# A nanobody against a Lactobacillus DNA-packaging protein, swap by swap

The starting design was a 116-residue nanobody set against a largely helical surface of a DNA-packaging protein from Lactobacillus, possibly a single domain of it. All structures and binding effects described here were computed, not measured.

Target sequence: MSIKSLLTTVEPEDLQDVKNFCKVDGDLEDQEITGMMLSARRDIIGQVGDRIDDFFDDNWNFKYAVWLKTYHSYNNRDTSSNAMTFEIQDTYNSTINAMKDDYRYRVWLEDKENDHDDGERNEN

Starting nanobody: QLQLVESGGGLVQAGGSLRLSCTASGSTFFMGWFRQGPGKEREFVAVILVDFDVTYYVDSVKGRFTISRDNAKNTLYLQMNSLKSEDTAVYYCAATETMAPDFPYWGKGTRVTVSS

Modelled complex:
């Protein structure tokens, strides 16, 4: 799925996963939760990077970060949450940092592959 | 000290099935399976968030593998169907007691070999 699609469209399966994580029954809040998920995706992608269009495909850390951020947004829209808000923020930051590390490695690999293709027969 | 004890690995023909088990010695927030194939880095396979009825799978196993849990036995399962040669790996059970995204507790691994 492209980054453009991730920033505009929430697939029904993804919405259901978040609803399960937030323990939401029924469909009355689907549009609101979708908005929170899109906002979370924008925040995560903006922090991690958007140069690799498929970086977030098949990515557990991305899925989990979206669930954490949406859970936080959903539970703080009506009431405040002390302990869960703090732990959620810390976990969210750790998940983002793991993705940043993976992202930097993927960029390094792509840069190395481009350099290696140009000079693969030039051993030093 | 959370301990994880795995079982169920073995040799199976392509198209066959195996069920892996992992028993945890205490409470977990989520549990998962990772695998390391010959000459490859360890990769994520599946995870279950114990109290949330939420699972997630890497795309290459989606529809073929099912992660589940027996809460009474504190045991994690991975049902592996329609096995392919590329599923050959050492499979590791992993767990965390917190919401943290890293897995500090690991089993010793169980070898799965899929012959063609």
């Amino acid at each position: 799925m492209s980054i453009k699609s991730l920033l505009t469209t929430v697939e029904p399966e993804d919405l259901q996963d978040v609803k399960n994580f937030c323990k939401v029954d029924g469909d009355l809040e689907d549009q609101e939760i979708t908005g929170m998920m899109l906002s979370a995706r924008r925040d995560i992608i903006g922090q991690v990077g958007d140069r690799i269009d498929d970086f977030f495909d098949d990515n557990w850390n991305f899925k989990y970060a979206v669930w954490l951020k949406t859970y936080h947004s959903y539970n703080n829209r009506d009431t405040s949450s002390n302990a869960m808000t703090f732990e959620i923020q810390d976990t969210y930051n750790s998940t983002i940092n793991a993705m940043k590390d993976d992202y930097r490695y993927r960029v390094w690999l792509e840069d190395k592959e481009n350099d290696h293709d140009d000079g693969e027969r030039n051993e030093n | 000290q959370l301990q994880l004890v795995e079982s169920g690995g073995g040799l199976v023909q392509a198209g066959g099935s195996l069920r892996l088990s992992c028993t945890a010695s205490g409470s977990t927030f989520f549990m998962g399976w990772f695998r390391q194939g010959p000459g490859k880095e360890r990769e994520f396979v599946a995870v279950i968030l114990v109290d949330f009825d939420v699972t997630y799978y890497v795309d290459s196993v989606k529809g073929r593998f099912t992660i589940s849990r027996d809460n009474a036995k504190n045991t994690l399962y991975l049902q592996m169907n329609s096995l392919k040669s590329e599923d050959t790996a050492v499979y590791y059970c992993a767990a965390t007691e917190t919401m943290a995204p890293d897995f500090p507790y690991w089993g010793k691994g169980t070898r799965v070999t899929v012959s063609s």

Numbering runs sequentially along each chain, not by an antibody scheme. Residues belong to the binder unless identified as the target's.

The nanobody sat on an aromatic patch formed by target F21, W60, Y64 and W67, covering it with F30, F44, V47, L49, F52 and V54. Y56 lay against target N59, W60 and K63 and hydrogen-bonded to the backbone of that asparagine. In the third binding loop, M99 made a backbone hydrogen bond with target Y64 and touched target M84, E87, I88 and T91, while P101 met target S94 and T95. At a more polar spot, V58 and D59 contacted target D58, and K62 formed a salt bridge with target E13.

Each design was built from, and compared with, the best so far, called the parent.

## 1. T55Y/Y56H/M99S

The T55Y/Y56H/M99S design showed greatly reduced predicted binding and gave no reliable pose. T55 had only grazed target W67, but Y56 and M99 had each combined packing with a hydrogen bond. Shrinking both plausibly weakened separate parts of the interface, though no single swap could be blamed.

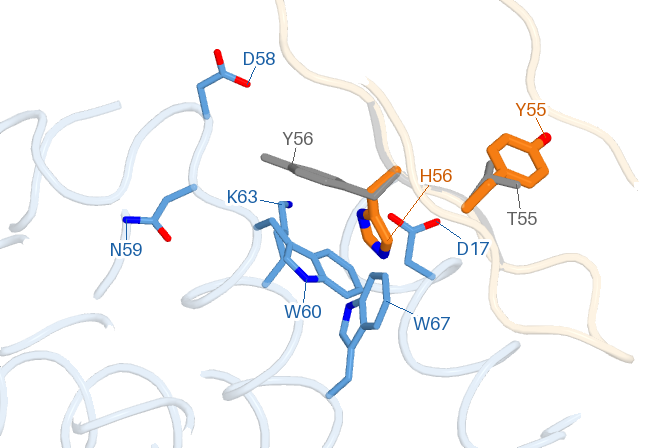
Y56H and T55Y, overlaid on the parent's pose near target N59, W60, K63 and W67, with old side chains gray, new ones orange and target residues blue. These views use one predicted model apiece and draw its polar contacts as dashes; the text goes by what most predictions agree on, which may be fewer bonds.

## 2. L49Q/Y56Q/A100S

With L49Q/Y56Q/A100S, interaction with the target was predicted to be strongly disfavored, and the placement became uncertain. L49 had nestled among target F21, W60 and W67, whereas A100 had merely brushed target T91. Polar glutamines were probably poor substitutes for leucine and tyrosine against aromatic rings.

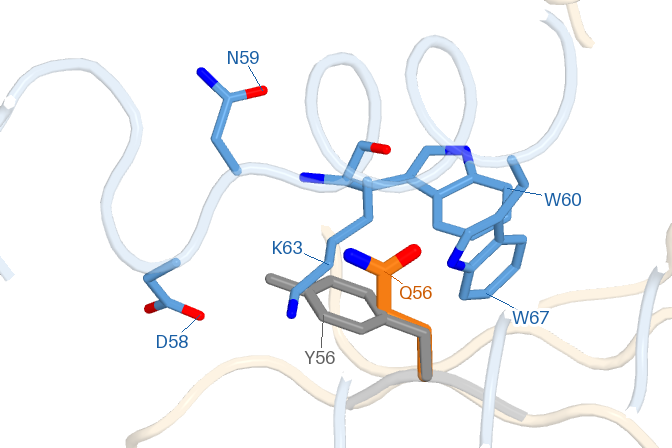
Y56Q, overlaid on the parent's pose beside target N59, W60 and K63.

## 3. L49D/F52I/V54A

Introducing L49D/F52I/V54A severely impaired modelled binding, leaving no dependable pose. The original residues had all touched target F21. Aspartate would bring a charge into that hydrophobic cluster, where shedding water is costly, while isoleucine and alanine would offer less surface than the side chains they replaced.

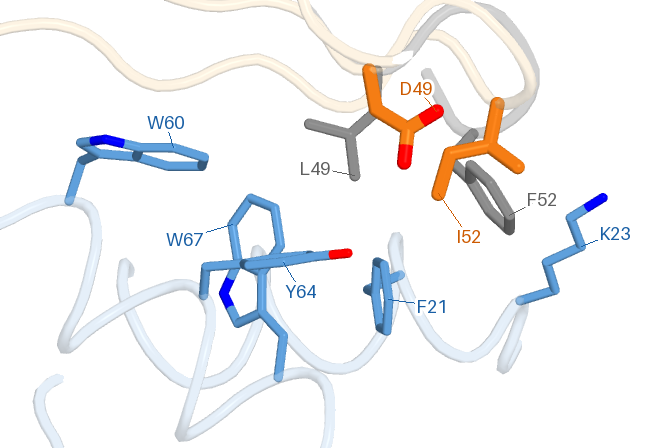
F52I and L49D with target F21, K23, W60 and W67.

## 4. F29L/Y56M/A100T

The F29L/Y56M/A100T design was predicted to bind less strongly than the parent and could not be placed with confidence. F29 and A100 had been marginal contacts, so Y56M was the likeliest cause. Methionine is hydrophobic but lacks tyrosine's flat ring and hydroxyl.

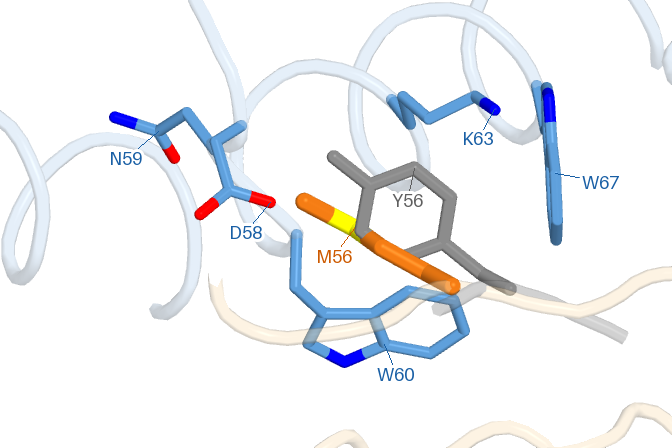
Y56M with target N59, W60 and K63.

## 5. F30I/L49I/D102F

For the binder carrying F30I/L49I/D102F, predicted association was favored over the parent, and this design became the new parent. D102 had made no lasting contact, but F102 rested on target S94 and A98, small helix residues that can leave room for a ring. I30 still touched target Y64, while I49 kept target W67 and traded target F21 and W60 for Y64. P101 also gained target Y64, and Y56 lost its packing against target N59. The added phenylalanine contact was a plausible source of the gain, but it was not tested alone.

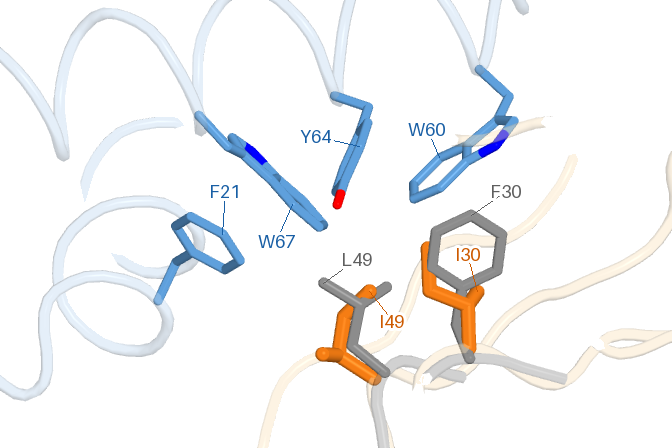
L49I and F30I with target F21, W60, Y64 and W67.

## 6. I49A/V54Q/F102S

With I49A/V54Q/F102S, the binder was predicted to rank far below the parent, and no clear pose emerged. I49 and V54 had both leaned on target W67, and F102 had covered target S94 and A98. Smaller or more polar side chains probably thinned the hydrophobic contact in both regions.

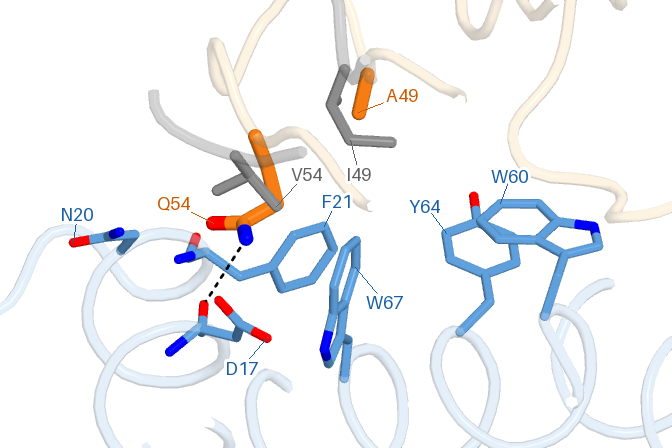
V54Q and I49A with target N20, F21, Y64 and W67.

## 7. I49V/V54H/Y56V

The I49V/V54H/Y56V design showed much weaker computed binding, without a trustworthy pose. The valines may have been too short to reach target Y64 and W67 from position 49, or target W60 and K63 from position 56. Histidine also put a larger, polar ring where V54 had fitted against target N20 and W67.

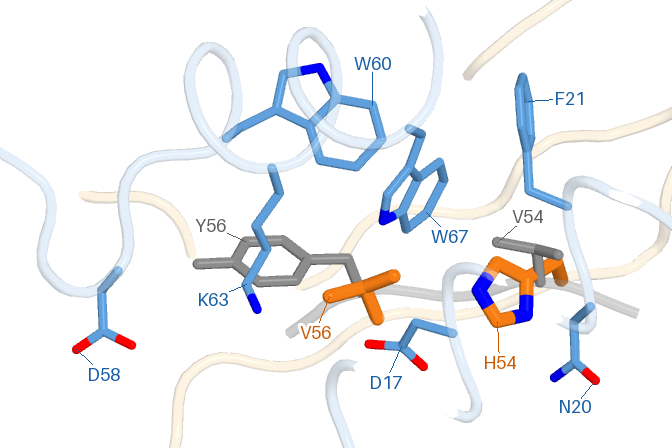
Y56V and V54H with target N20, W60, K63 and W67.

## 8. Y56H

With Y56H alone, the modelled interaction was strongly disfavored, and the binder lost its well-defined placement. This design isolated the importance of position 56. Tyrosine had lain against target W60 and K63, and histidine, although aromatic, was probably too small and polar to reproduce that packing.

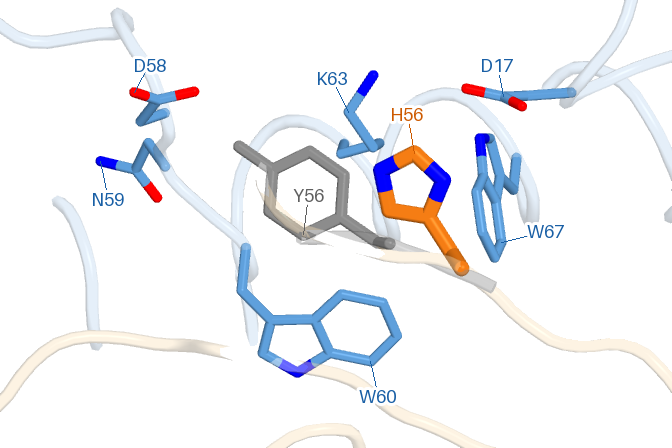
Y56H with target N59, W60, K63 and W67.

## 9. V47I/E97R/A100S

Introducing V47I/E97R/A100S improved predicted binding, and all three swaps were carried forward. I47 kept valine's contact with target W60, R97 was as disengaged as E97, and S100 still only skimmed target T91. Elsewhere, F44 gained a contact with target D58. The larger isoleucine or the more positive charge may have helped, but the contacts did not clearly explain the result.

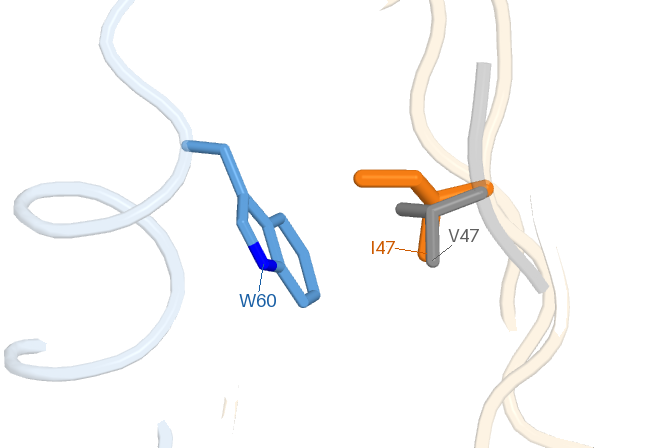
V47I with target W60.

## 10. I47L/Y56E/M99V

The I47L/Y56E/M99V design was expected to bind far less strongly than the parent and had no convincing pose. Glutamate replaced the tyrosine ring with a negative charge near target D58. Valine probably lacked methionine's reach toward target E87 and I88, and leucine changed the shape presented to target W60.

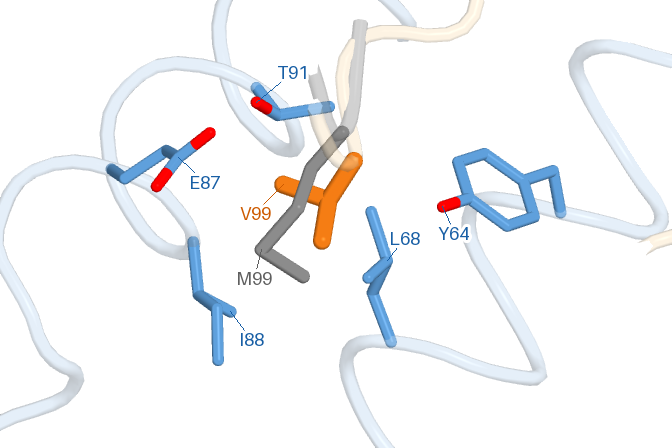
M99V with target Y64, E87, I88 and T91.

## 11. F29Y/F52Y/D53L

For the binder carrying F29Y/F52Y/D53L, computed association was heavily disfavored relative to the parent, with the pose unresolved. F52 had rested on target F21 and K23, while F29 and D53 had scarcely reached the target. A new hydroxyl might have fitted poorly, or losing aspartate might have altered the loop, but the contacts offered no clear explanation.

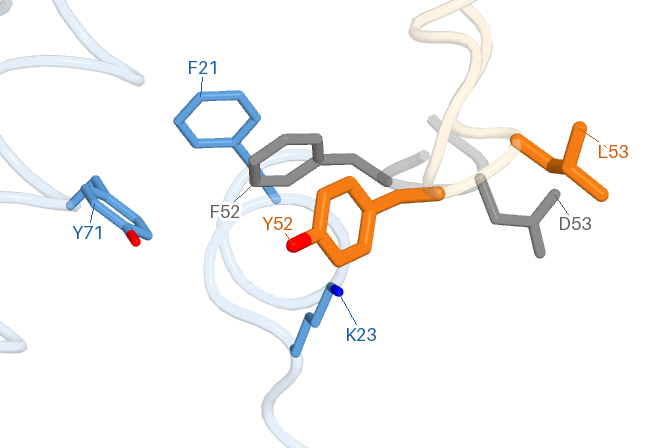
F52Y and D53L, overlaid on the parent's pose near target F21, K23 and Y71.

## 12. I49L

With I49L, the binder ranked above the parent in predicted binding and replaced it. The swap restored the starting residue. Isoleucine had touched target F21, Y64 and W67; leucine kept target F21 and W67, and Y56 regained its hydrogen bond to the backbone of target N59. Leucine branches farther from the backbone, which may have let the neighboring residues settle better. This suggested that design 5 had improved despite L49I.

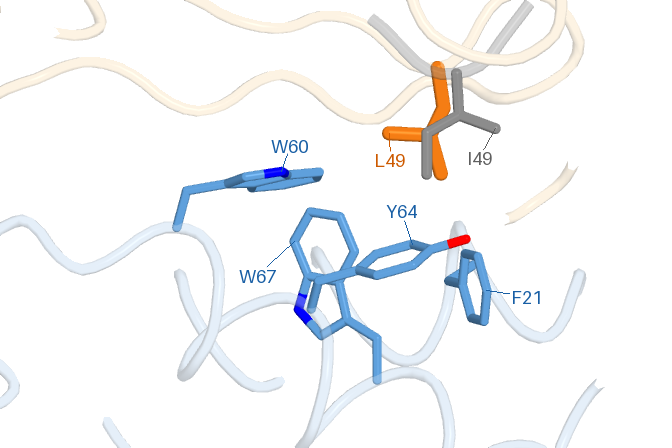
I49L with target F21, W60, Y64 and W67.

## 13. V54I/P101F/F102D

The V54I/P101F/F102D design showed sharply reduced predicted binding and no settled pose. P101 had fitted against target W60, Y64 and T95, with a backbone hydrogen bond to that tryptophan. Phenylalanine may have crowded the site while removing proline's constraint on the loop. F102D took away the ring on target S94 and A98, and V54I added bulk beside target F21 and W67.

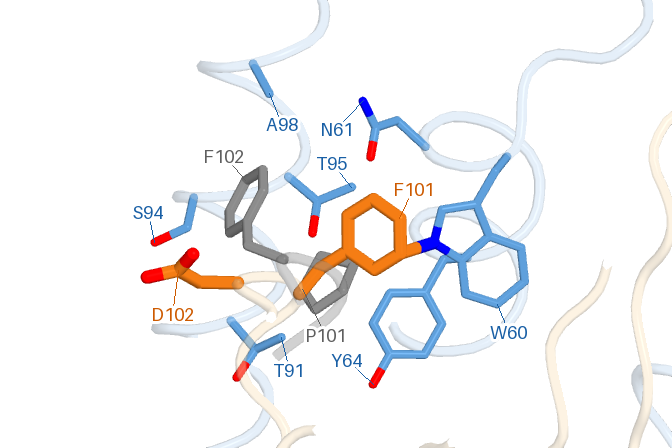
P101F and F102D with target W60, Y64, S94, T95 and A98.

## 14. F52R/Y56D/P101L

With F52R/Y56D/P101L, interaction was predicted to be greatly disfavored, and no reliable complex emerged. Charged residues replaced the rings that had met target F21 and W60, and the loop again lost its proline. Arginine might also have been repelled by target K23.

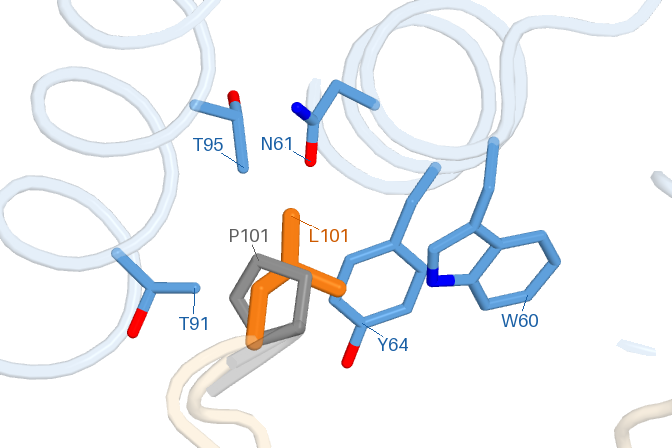
P101L with target W60, Y64 and T95.

## 15. D51Y/F52R/M99Y

Introducing D51Y/F52R/M99Y impaired predicted binding and moved the binder into a different pose. Position 51, previously just brushing target K23, hydrogen-bonded to target D17. Position 52 left target F21 and K23 for salt bridges with target E13 and D17, close to the like charge of target K63. Position 99 moved from target Y64, E87 and I88 to target N20 and F21. These new contacts apparently did not make up for the arrangement they displaced.

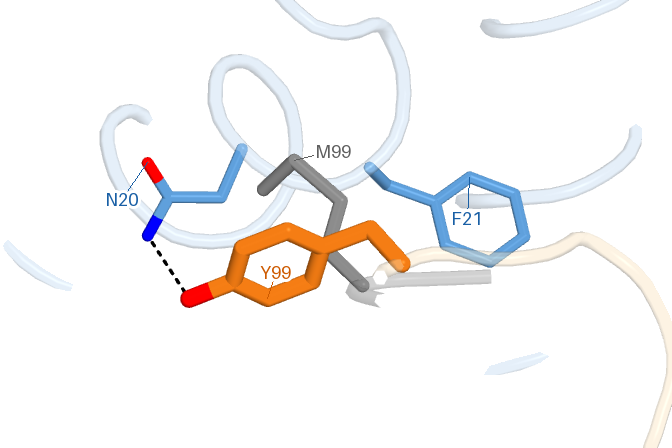
M99Y with target N20 and F21, the parent overlaid on the new pose.

## 16. Y56S/T98S/F103T

The Y56S/T98S/F103T design was computed to bind much less strongly than the parent, with its placement in doubt. Serine retained a hydroxyl but presumably could neither reach the backbone of target N59 nor cover target W60. T98 and F103 had made only glancing contacts, though they might have supported the loop's shape.

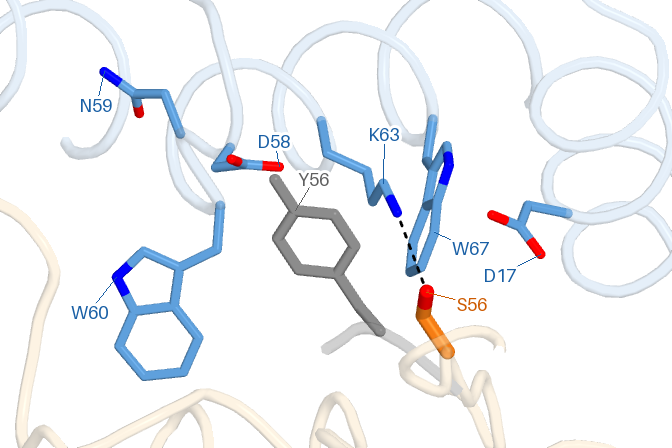
Y56S with target N59, W60 and K63.

## 17. D51E/D53G/P104D

For the binder carrying D51E/D53G/P104D, modelled association was favored over the parent, and the swaps were kept. None of the new residues made steady contact with the target, and D53's backbone hydrogen bond to target N20 disappeared. The contacts therefore did not explain the gain, although glycine may have eased the turn between F52 and V54.

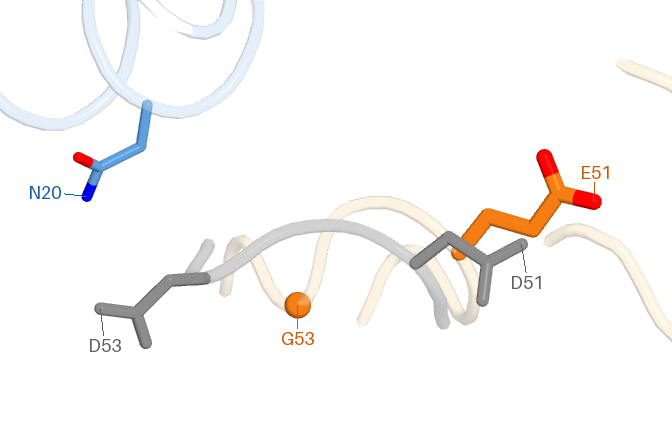
D53G and D51E with target N20.

## 18. I47Y/Y56Q/M99S

With I47Y/Y56Q/M99S, the binder ranked far below the parent in predicted binding and lacked a credible pose. Glutamine removed the Y56 ring, serine was probably too short to reach target E87 and I88, and tyrosine at position 47 may have crowded target W60.

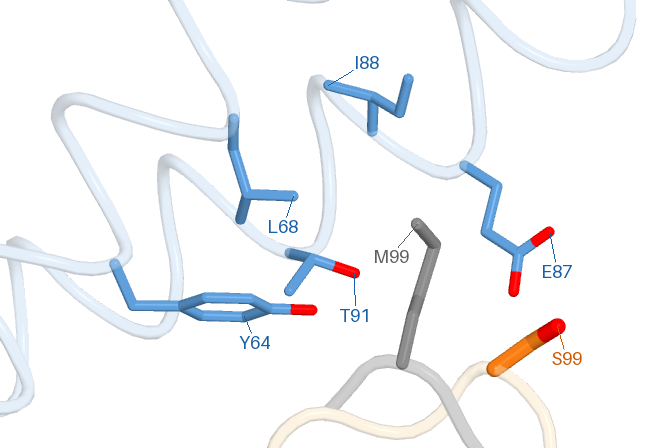
M99S, overlaid on the parent's pose near target Y64, E87 and I88.

## The final design and what the target wanted

Design 17 was the best overall, with a confidently modelled interface and far better predicted binding than the start. It carried F30I/V47I/D51E/D53G/E97R/A100S/D102F/P104D.

Final nanobody: QLQLVESGGGLVQAGGSLRLSCTASGSTFIMGWFRQGPGKEREFVAIILVEFGVTYYVDSVKGRFTISRDNAKNTLYLQMNSLKSEDTAVYYCAATRTMSPFFDYWGKGTRVTVSS

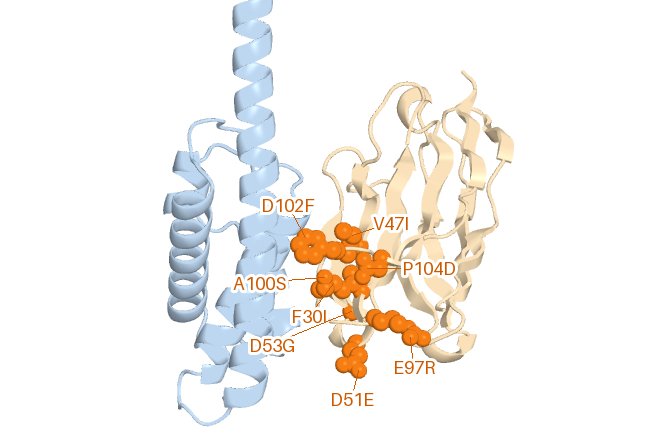
The final complex, with the target pale blue, the binder pale orange and side chains that differ from the start as orange spheres.

The predictions favored a closely fitted hydrophobic cover over target F21, W60, Y64 and W67. Single swaps gave the firmest lessons: tyrosine was preferred to histidine at position 56, and leucine to isoleucine at 49. Every design that replaced Y56 lost ground.

Grouped swaps suggested, less certainly, phenylalanine at 52, compact valine at 54, long methionine at 99, proline at 101 and an aromatic ring at 102 over target S94 and A98. Isoleucine was accommodated at 30 and 47, beside target W60. The contacts of V58 and D59 with target D58, and of K62 with target E13, persisted but were never probed.

The predictions argued against shrinking the core side chains, making them polar or charged, or putting bulk at 101. The charged swaps that survived, at 51, 97 and 104, all lay at positions without steady target contact.